# Minibinder design against the serine-protein kinase RsbW

The target is the serine-protein kinase RsbW from Aneurinibacillus.

Target sequence: MNHTDVRKYTITKKLDICQVLDITGEVARSAGFTSKESLLLCLAAEEACTNAYEYITQNGQENFHMYWMIFPDRLVMEVTEPGDCFSITLRQETNDQSRGRGIQLILNIMDEVRLNFTKSSLSVVMEKRKVGIPI

Starting binder sequence: NREKLLKQLEFYFELFDFGVKYYPRKIKENPENAEEYIKEFKEFVEEVEEDISSIIRKLEEVLKQ

In silico complex, binder last:
């Protein structure tokens, strides 16, 4: 009851990231973000999904998931991939210098980025507040 | 400072590169809505150009000392 809509999409192939961009654009517009903000959200979603796609490909996993959660004052996007804390940490240490984009691009776009771990998964949770909406 | 301005410029070039791939795809895939996507693309180009020009002017000021 804390949000008006939740959407889920499963990414299996690299081409599925194009669908993530289409969904993100639709969700951002319905939430009332400007065209520029919507494009920025798509860029952040692409970066997060590309990172997750490279991880699952390198580690032989079949898929990962993207979620969109619309709140009255913000959009939350979540990318959930299989893996444990050790595997994710090792991946980040080996890949930080080779990408040129990394998490910094996402941090430049989103108001908040959190990492949630379980025994078998890592979630990257990204939050963007609507412009001009205070607490 | 100069390093912060250069990083901002890099960010906007990344955004521009993304948008020039994104909008032509949307236009091609959505012929019934192509006019609206073309309008959005034009607005995108204008806004990014303005932002980049502003950063470049700030860099010029820093280099003048």
């Amino acid at each position: 009851m804390n949000h008006t809509d939740v959407r889920k999409y499963t990414i299996t192939k690299k081409l599925d990231i194009c669908q993530v961009l289409d969904i993100t654009g639709e969700v951002a517009r319905s939430a009332g973000f400007t065209s520029k903000e919507s494009l920025l959200l798509c860029l952040a979603a692409e970066e997060a999904c590309t990172n997750a796609y490279e991880y699952i490909t390198q580690n032989g996993q079949e898929n990962f998931h993207m979620y969109w959660m619309i709140f009255p004052d913000r959009l939350v996007m979540e990318v959930t991939e299989p893996g444990d804390c050790f595997s994710i940490t090792l991946r980040q240490e080996t890949n930080d210098q080779s990408r040129g984009r990394g998490i910094q691009l996402i941090l430049n776009i989103m108001d908040e980025v959190r990492l949630n771990f379980t025994k078998s998964s890592l979630s990257v949770v990204m939050e963007k507040r609507k412009v001009g909406i205070p607490i | 400072n100069r390093e912060k301005l250069l990083k901002q410029l890099e960010f906007y070039f990344e955004l521009f590169d993304f948008g020039v791939k994104y909008y032509p795809r949307k236009i091609k895939e959505n012929p019934e809505n192509a006019e609206e996507y073309i309008k959005e693309f034009k607005e995108f180009v204008e806004e990014v150009e303005e932002d980049i020009s502003s950063i470049i002017r700030k860099l010029e000021e820093v280099l003048k000392q």

All structures and effects on binding described here are computed predictions, not measurements.

## p.Phe44Ala

This candidate is predicted to bind better than the starting design. Phe44, in the binder's second helix, packs against target Leu39, whereas the much smaller alanine rests on target Ser35. Binder Glu43 gains a hydrogen bond to that serine, Tyr22 reaches target Cys42, and Glu36 pairs with target Arg29, although Glu14 loses its salt bridge to target Arg101. Removing the ring probably lets the helix settle closer. The candidate becomes the parent, the design on which further mutations are made.

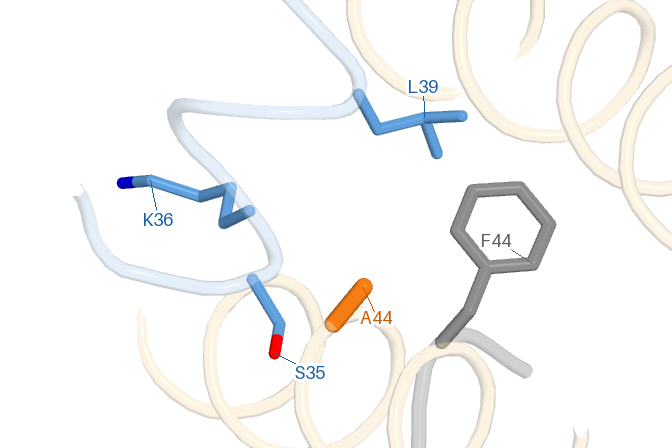
Close-up of p.Phe44Ala, with the old side chain in gray, the new one in orange, and target Ser35, Lys36 and Leu39 in blue. These views use one predicted model apiece and draw its polar contacts as dashes; some don't hold up in repeat predictions, and the text doesn't count them.

## p.Leu15Phe

Predicted affinity increases with this mutation in the first helix. Phenylalanine keeps the leucine's contacts with target Leu39 and Leu40 and extends to Lys36, plausibly covering more of this largely nonpolar patch. Elsewhere, binder Glu14 meets target Leu105, Phe41 meets target Leu39, and Glu47 hydrogen-bonds to the backbone of target Ser35, while the Glu36 salt bridge disappears. Phe15 joins Ala44 in the parent.

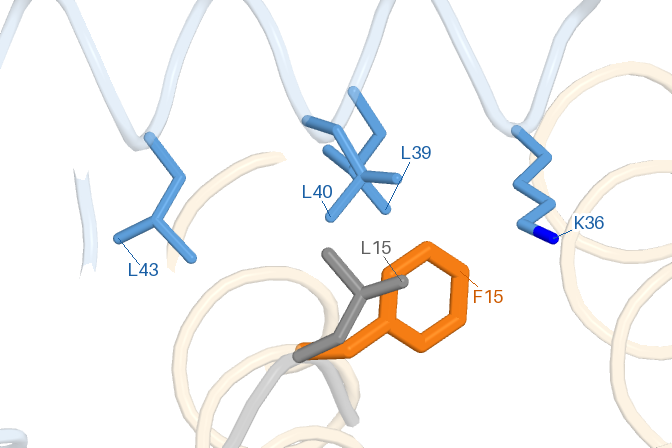
The p.Leu15Phe site with target Lys36, Leu39, Leu40 and Leu43.

## p.Glu40Gln

The candidate ranks about level with the parent. Binder Glu40 forms a salt bridge with target Arg29; glutamine hydrogen-bonds to the same arginine and lies against it. A neutral polar group appears to serve as well as a charge here. The parent keeps Glu40.

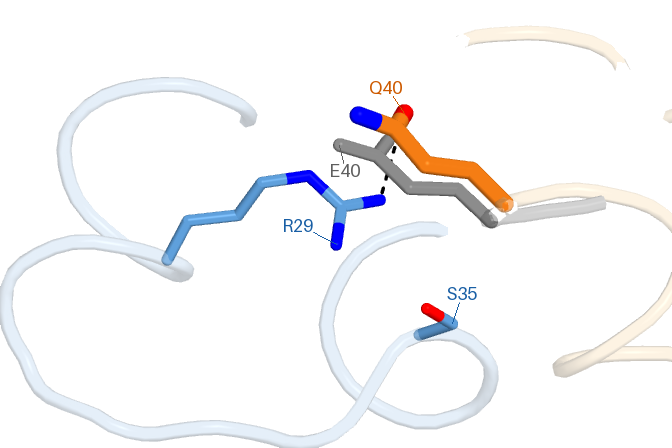
Close-up of p.Glu40Gln beside target Arg29 and Ser35.

## p.Asp51Glu

Predicted binding is essentially unchanged. Either acid at this second-helix position forms a salt bridge with target Lys36, whose flexible side chain can presumably accommodate the extra length. The bridge between binder Glu40 and target Arg29 is lost at no evident cost. The mutation is not retained.

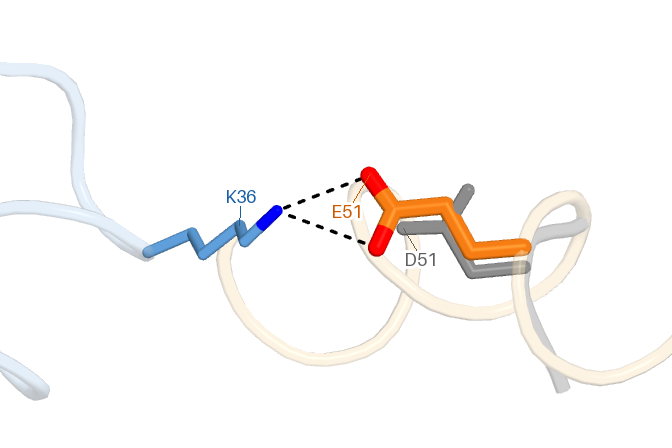
The p.Asp51Glu mutation with target Lys36.

## p.Val48Met

This candidate is predicted to bind worse. Binder Val48 packs against target Lys36, but methionine gives that up and only grazes target Leu39. Binder Phe15 gains target Leu43, while Phe41 leaves target Leu39 and Glu47 loses its hydrogen bonds to the backbone of target Ser35 and Lys36. The longer side chain may fit poorly where the second helix approaches the target. Val48 stays in the parent.

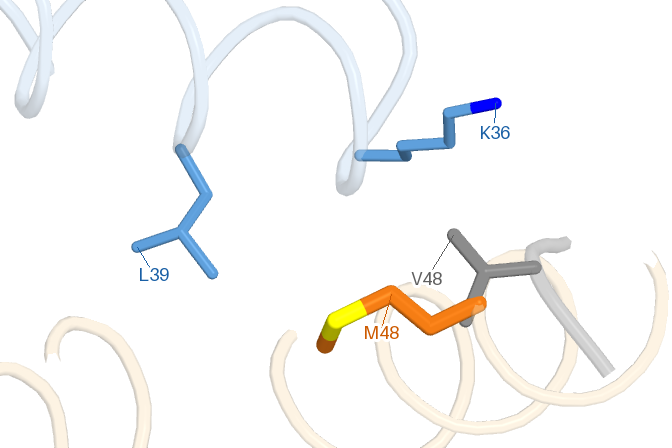
Close-up of p.Val48Met near target Lys36 and Leu39.

## p.Tyr23Glu

Predicted affinity decreases sharply. Tyr23, in the binder's first helix, lays its ring against target Leu39, which glutamate scarcely reaches. Binder Lys26 also loses its salt bridge to target Asp22, and a new hydrogen bond from Tyr22 to the backbone of target Leu21 does not compensate. Replacing aromatic cover with a charge beside a hydrophobic residue is the likely cost. The parent is unchanged.

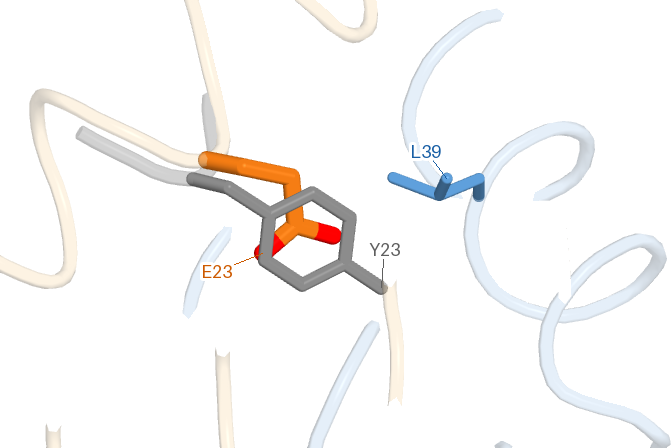
The p.Tyr23Glu site with target Leu39.

## p.Phe13Gly + p.Glu14Ile + p.Val48Ala

Together, these mutations rank higher than the parent. Binder position 13 has no stable target contact as either residue. Position 14 still lies against target Leu105, now with a hydrophobic side chain that should suit leucine better than glutamate does. Ala48 only brushes target Lys36, and binder Lys26 adds packing against target Asp22.

The binder's Phe41 contact and Glu47 backbone hydrogen bonds vanish, as they do with Met48, so their loss alone is unlikely to explain that earlier decline. Ile14 is a plausible source of the gain, but no candidate isolates it. All three mutations enter the parent.

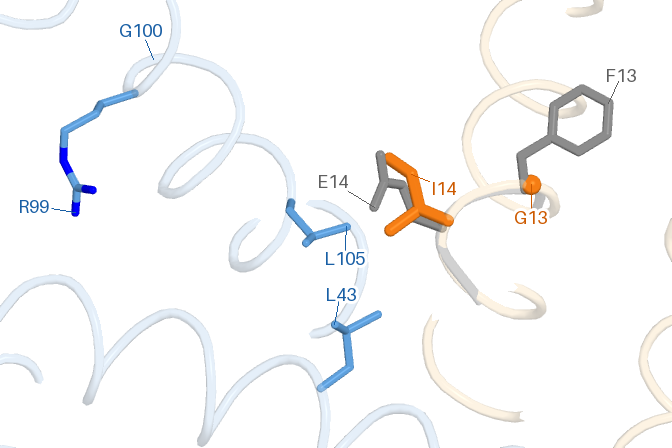
Close-up of p.Glu14Ile and p.Phe13Gly with target Leu43, Arg99, Gly100 and Leu105.

## p.Asp17Glu

There is no appreciable change in predicted affinity. Neither acid at this first-helix position holds a contact with the target, so the added length seems to have nothing to act on. The parent keeps Asp17.

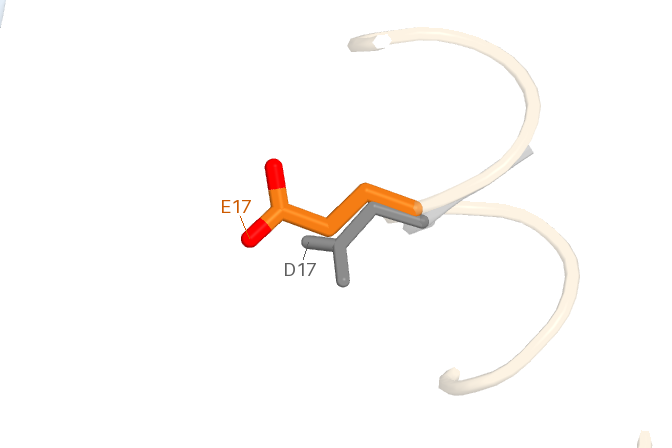
The p.Asp17Glu site, with no target residue close enough to be drawn.

## p.Lys28Arg

This candidate ranks much the same as the parent. The first-helix position stays positively charged and makes no lasting target contact. Small shifts elsewhere, with binder Glu40 settling against target Arg29 and Lys26 no longer packing on target Asp22, have no clear net effect. The mutation is set aside.

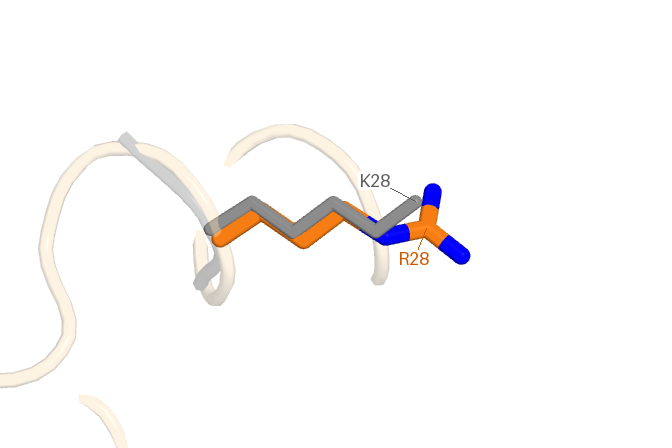
Close-up of p.Lys28Arg, with no target residue near enough to show.

## p.Tyr23Phe + p.Glu29Arg + p.Ala44Gln

The combination is predicted to bind far worse, and its placement on the target is too uncertain to read new contacts. In the parent, binder Tyr23 covers target Leu39, Glu29 sits near the like-charged target Asp22, and Ala44 fits against target Ser35 and Lys36. Glutamine may crowd that close approach, consistent with the earlier benefit of shrinking position 44. The lost tyrosine hydroxyl or the charge reversal could also contribute. None of the three is carried forward.

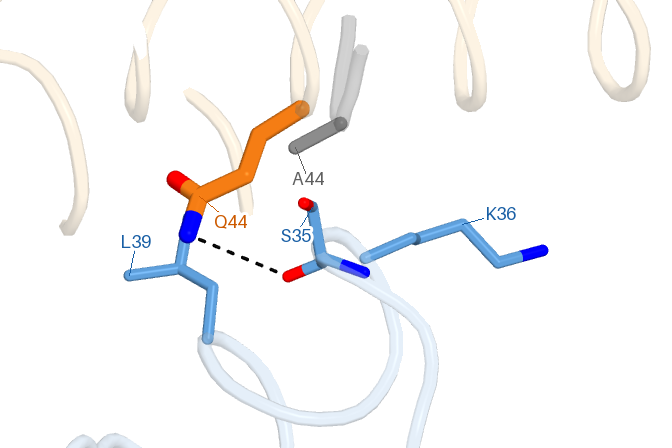
The p.Ala44Gln site with target Ser35, Lys36 and Leu39.

## p.Arg25Tyr

The candidate ranks lower. Arg25, in the binder's first helix, packs against target Cys18 and forms a salt bridge with target Asp22; tyrosine preserves only the packing. Binder Lys26 also stops packing on Asp22. Although binder Glu29 no longer sits close to that aspartate, relief of the repulsion apparently does not offset the lost charge pair. Arg25 remains.

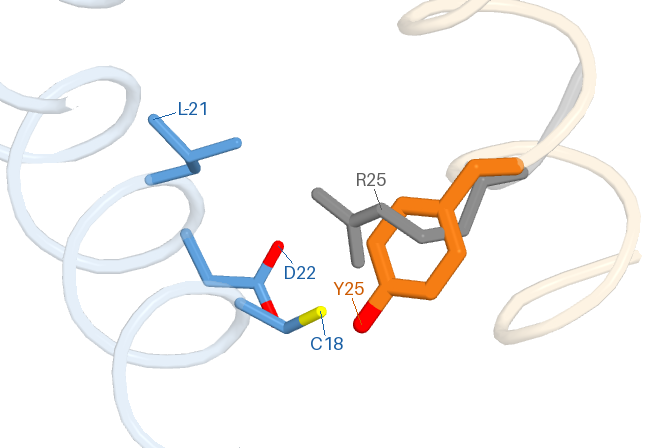
Close-up of p.Arg25Tyr with target Cys18, Leu21 and Asp22.

## p.Ile38Leu + p.Glu40Gln + p.Ser53Glu

Predicted affinity holds roughly steady with these second-helix mutations. Binder positions 38 and 53 have no persistent target contacts before or after, and position 40 only skims target Arg29 and Ser35 as either residue. Binder Glu47 regains a hydrogen bond to the backbone of target Lys36 without evident benefit. The parent stays as it is.

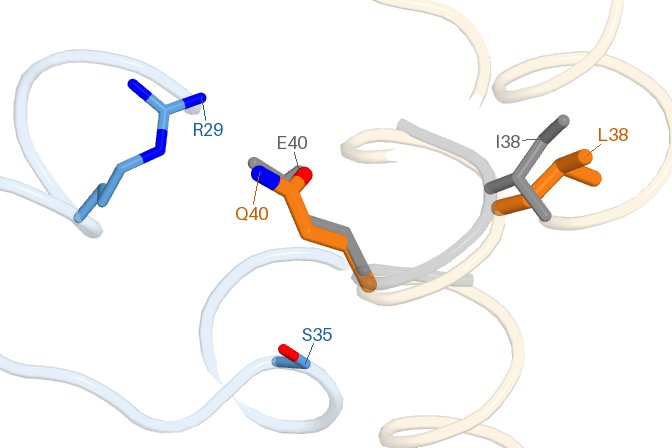
The p.Glu40Gln and p.Ile38Leu sites with target Arg29 and Ser35.

## p.Phe18Ile + p.Tyr23Val + p.Asp51Gln

This candidate ranks far lower, and no reliable binding arrangement emerges. In the parent, binder Phe18 nestles among target Leu21, Leu39, Cys42, Leu43 and Glu46, Tyr23 covers target Leu39, and Asp51 pairs with target Lys36. Smaller, branched side chains would probably leave gaps where the rings sit, and glutamine cannot form a salt bridge. The individual costs cannot be separated, and all three mutations are dropped.

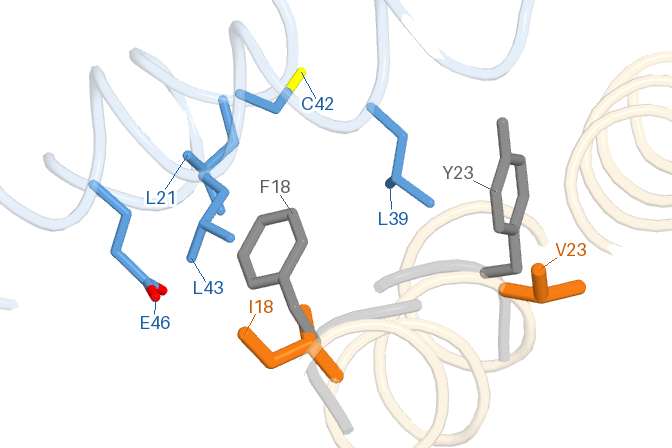
Close-up of p.Phe18Ile and p.Tyr23Val, laid onto the parent's pose, with target Leu21, Leu39, Cys42, Leu43 and Glu46.

## p.Asn1Ser + p.Asp17Glu + p.Lys64Asn

The predicted binding is comparable to the parent's. Positions 1 and 64, at the ends of the binder, make no steady target contact with either side chain. Glu17 now just reaches target Arg101, apparently too lightly to matter. These mutations are not kept.

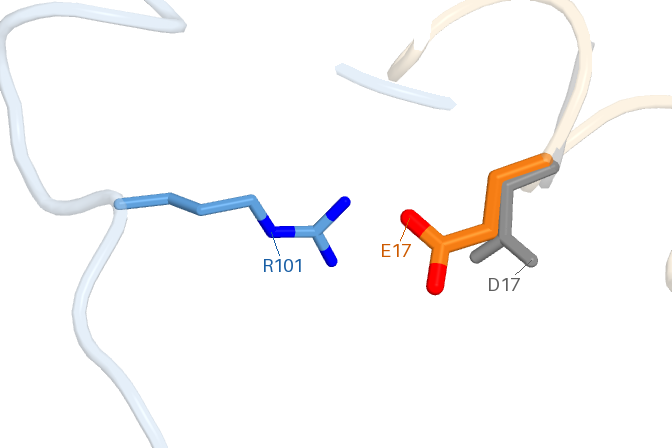
The p.Asp17Glu site with target Arg101.

## p.Glu10Arg

Reversing this first-helix charge leaves the ranking about the same. Neither side chain engages the target consistently, which probably explains the tolerance. Binder Lys26 again loses its packing on target Asp22 without a clear penalty. The parent retains Glu10.

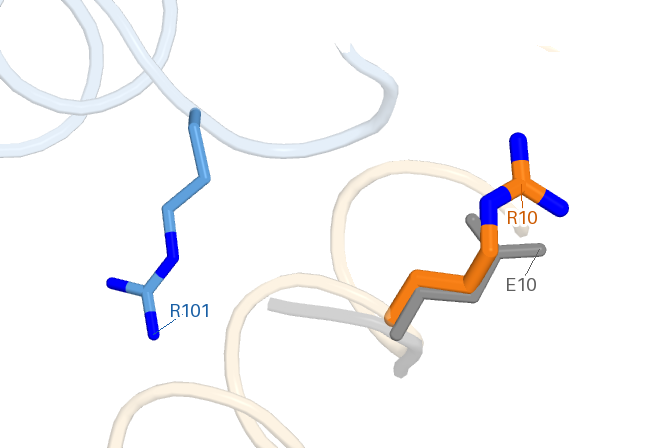
Close-up of p.Glu10Arg with target Arg101.

## p.Phe15Leu + p.Arg25Lys + p.Glu40Ser

Predicted affinity decreases. Binder Leu15 keeps target Leu39 and Leu40 but no longer reaches Lys36. Binder Lys25, despite its charge, loses the salt bridge to target Asp22 and hardly meets Cys18, while Lys26 stops packing on Asp22. Binder Ser40 retains only a faint contact with target Ser35. Earlier single mutations point to positions 15 and 25 as the likelier causes, though this candidate cannot apportion the loss. It is not adopted.

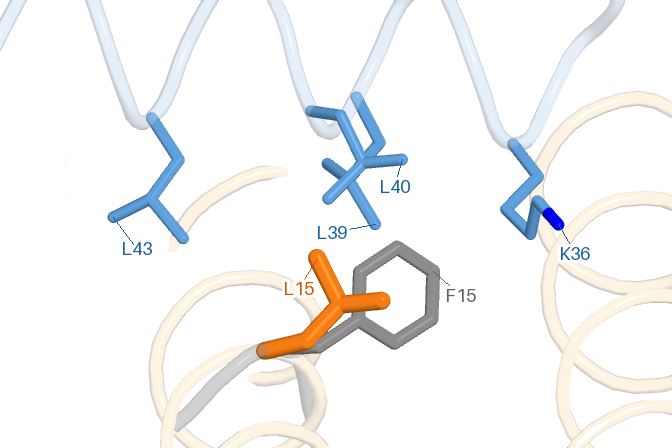
The p.Phe15Leu site with target Lys36, Leu39, Leu40 and Leu43.

## The final design and what RsbW asks of a binder

The best design carries p.Phe13Gly + p.Glu14Ile + p.Leu15Phe + p.Phe44Ala + p.Val48Ala. It is predicted to bind far better than the starting design, with a confidently modelled interface.

Final binder sequence: NREKLLKQLEFYGIFFDFGVKYYPRKIKENPENAEEYIKEFKEAVEEAEEDISSIIRKLEEVLKQ

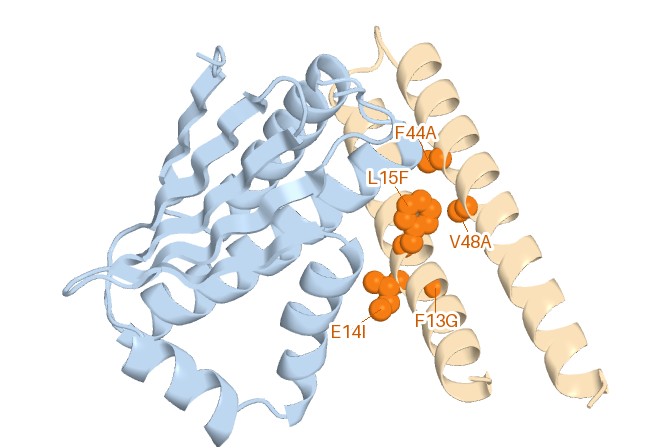
The whole final complex, with the target in pale blue, the binder in pale orange, and side chains that differ from the start as orange spheres.

The predictions favor a hydrophobic, largely aromatic face on the binder's first helix. Phe15, Phe18, Tyr22 and Tyr23 surround target Leu39, with Phe18 reaching across target Leu21, Cys42, Leu43 and Glu46. Binder Phe11 covers target Leu40, Leu105, Asn108 and Ile109, and binder Ile14 adds to the packing on Leu105. Single mutations support Phe15 and Tyr23; the case for Phe11 and Tyr22 rests on contacts alone.

Along the second helix, the predictions favor a small residue at position 44, against target Ser35 and Lys36, and probably a compact one at 48. Binder Glu43 and Glu47 hydrogen-bond to target Ser35 and Thr34, respectively. At the edges, the modelled interface pairs binder Arg25 and Lys26 with target Asp22, and an acid at binder position 51, where either length serves, with target Lys36.

The changes to avoid, according to the predictions, are a charge like glutamate at binder position 23, loss of the Arg25 salt bridge, bulk at 44 or 48 and, less certainly, a smaller side chain at 18. The substitutions tried at binder positions 1, 10, 17, 28, 38, 53 and 64, like glutamine at 40, make little predicted difference.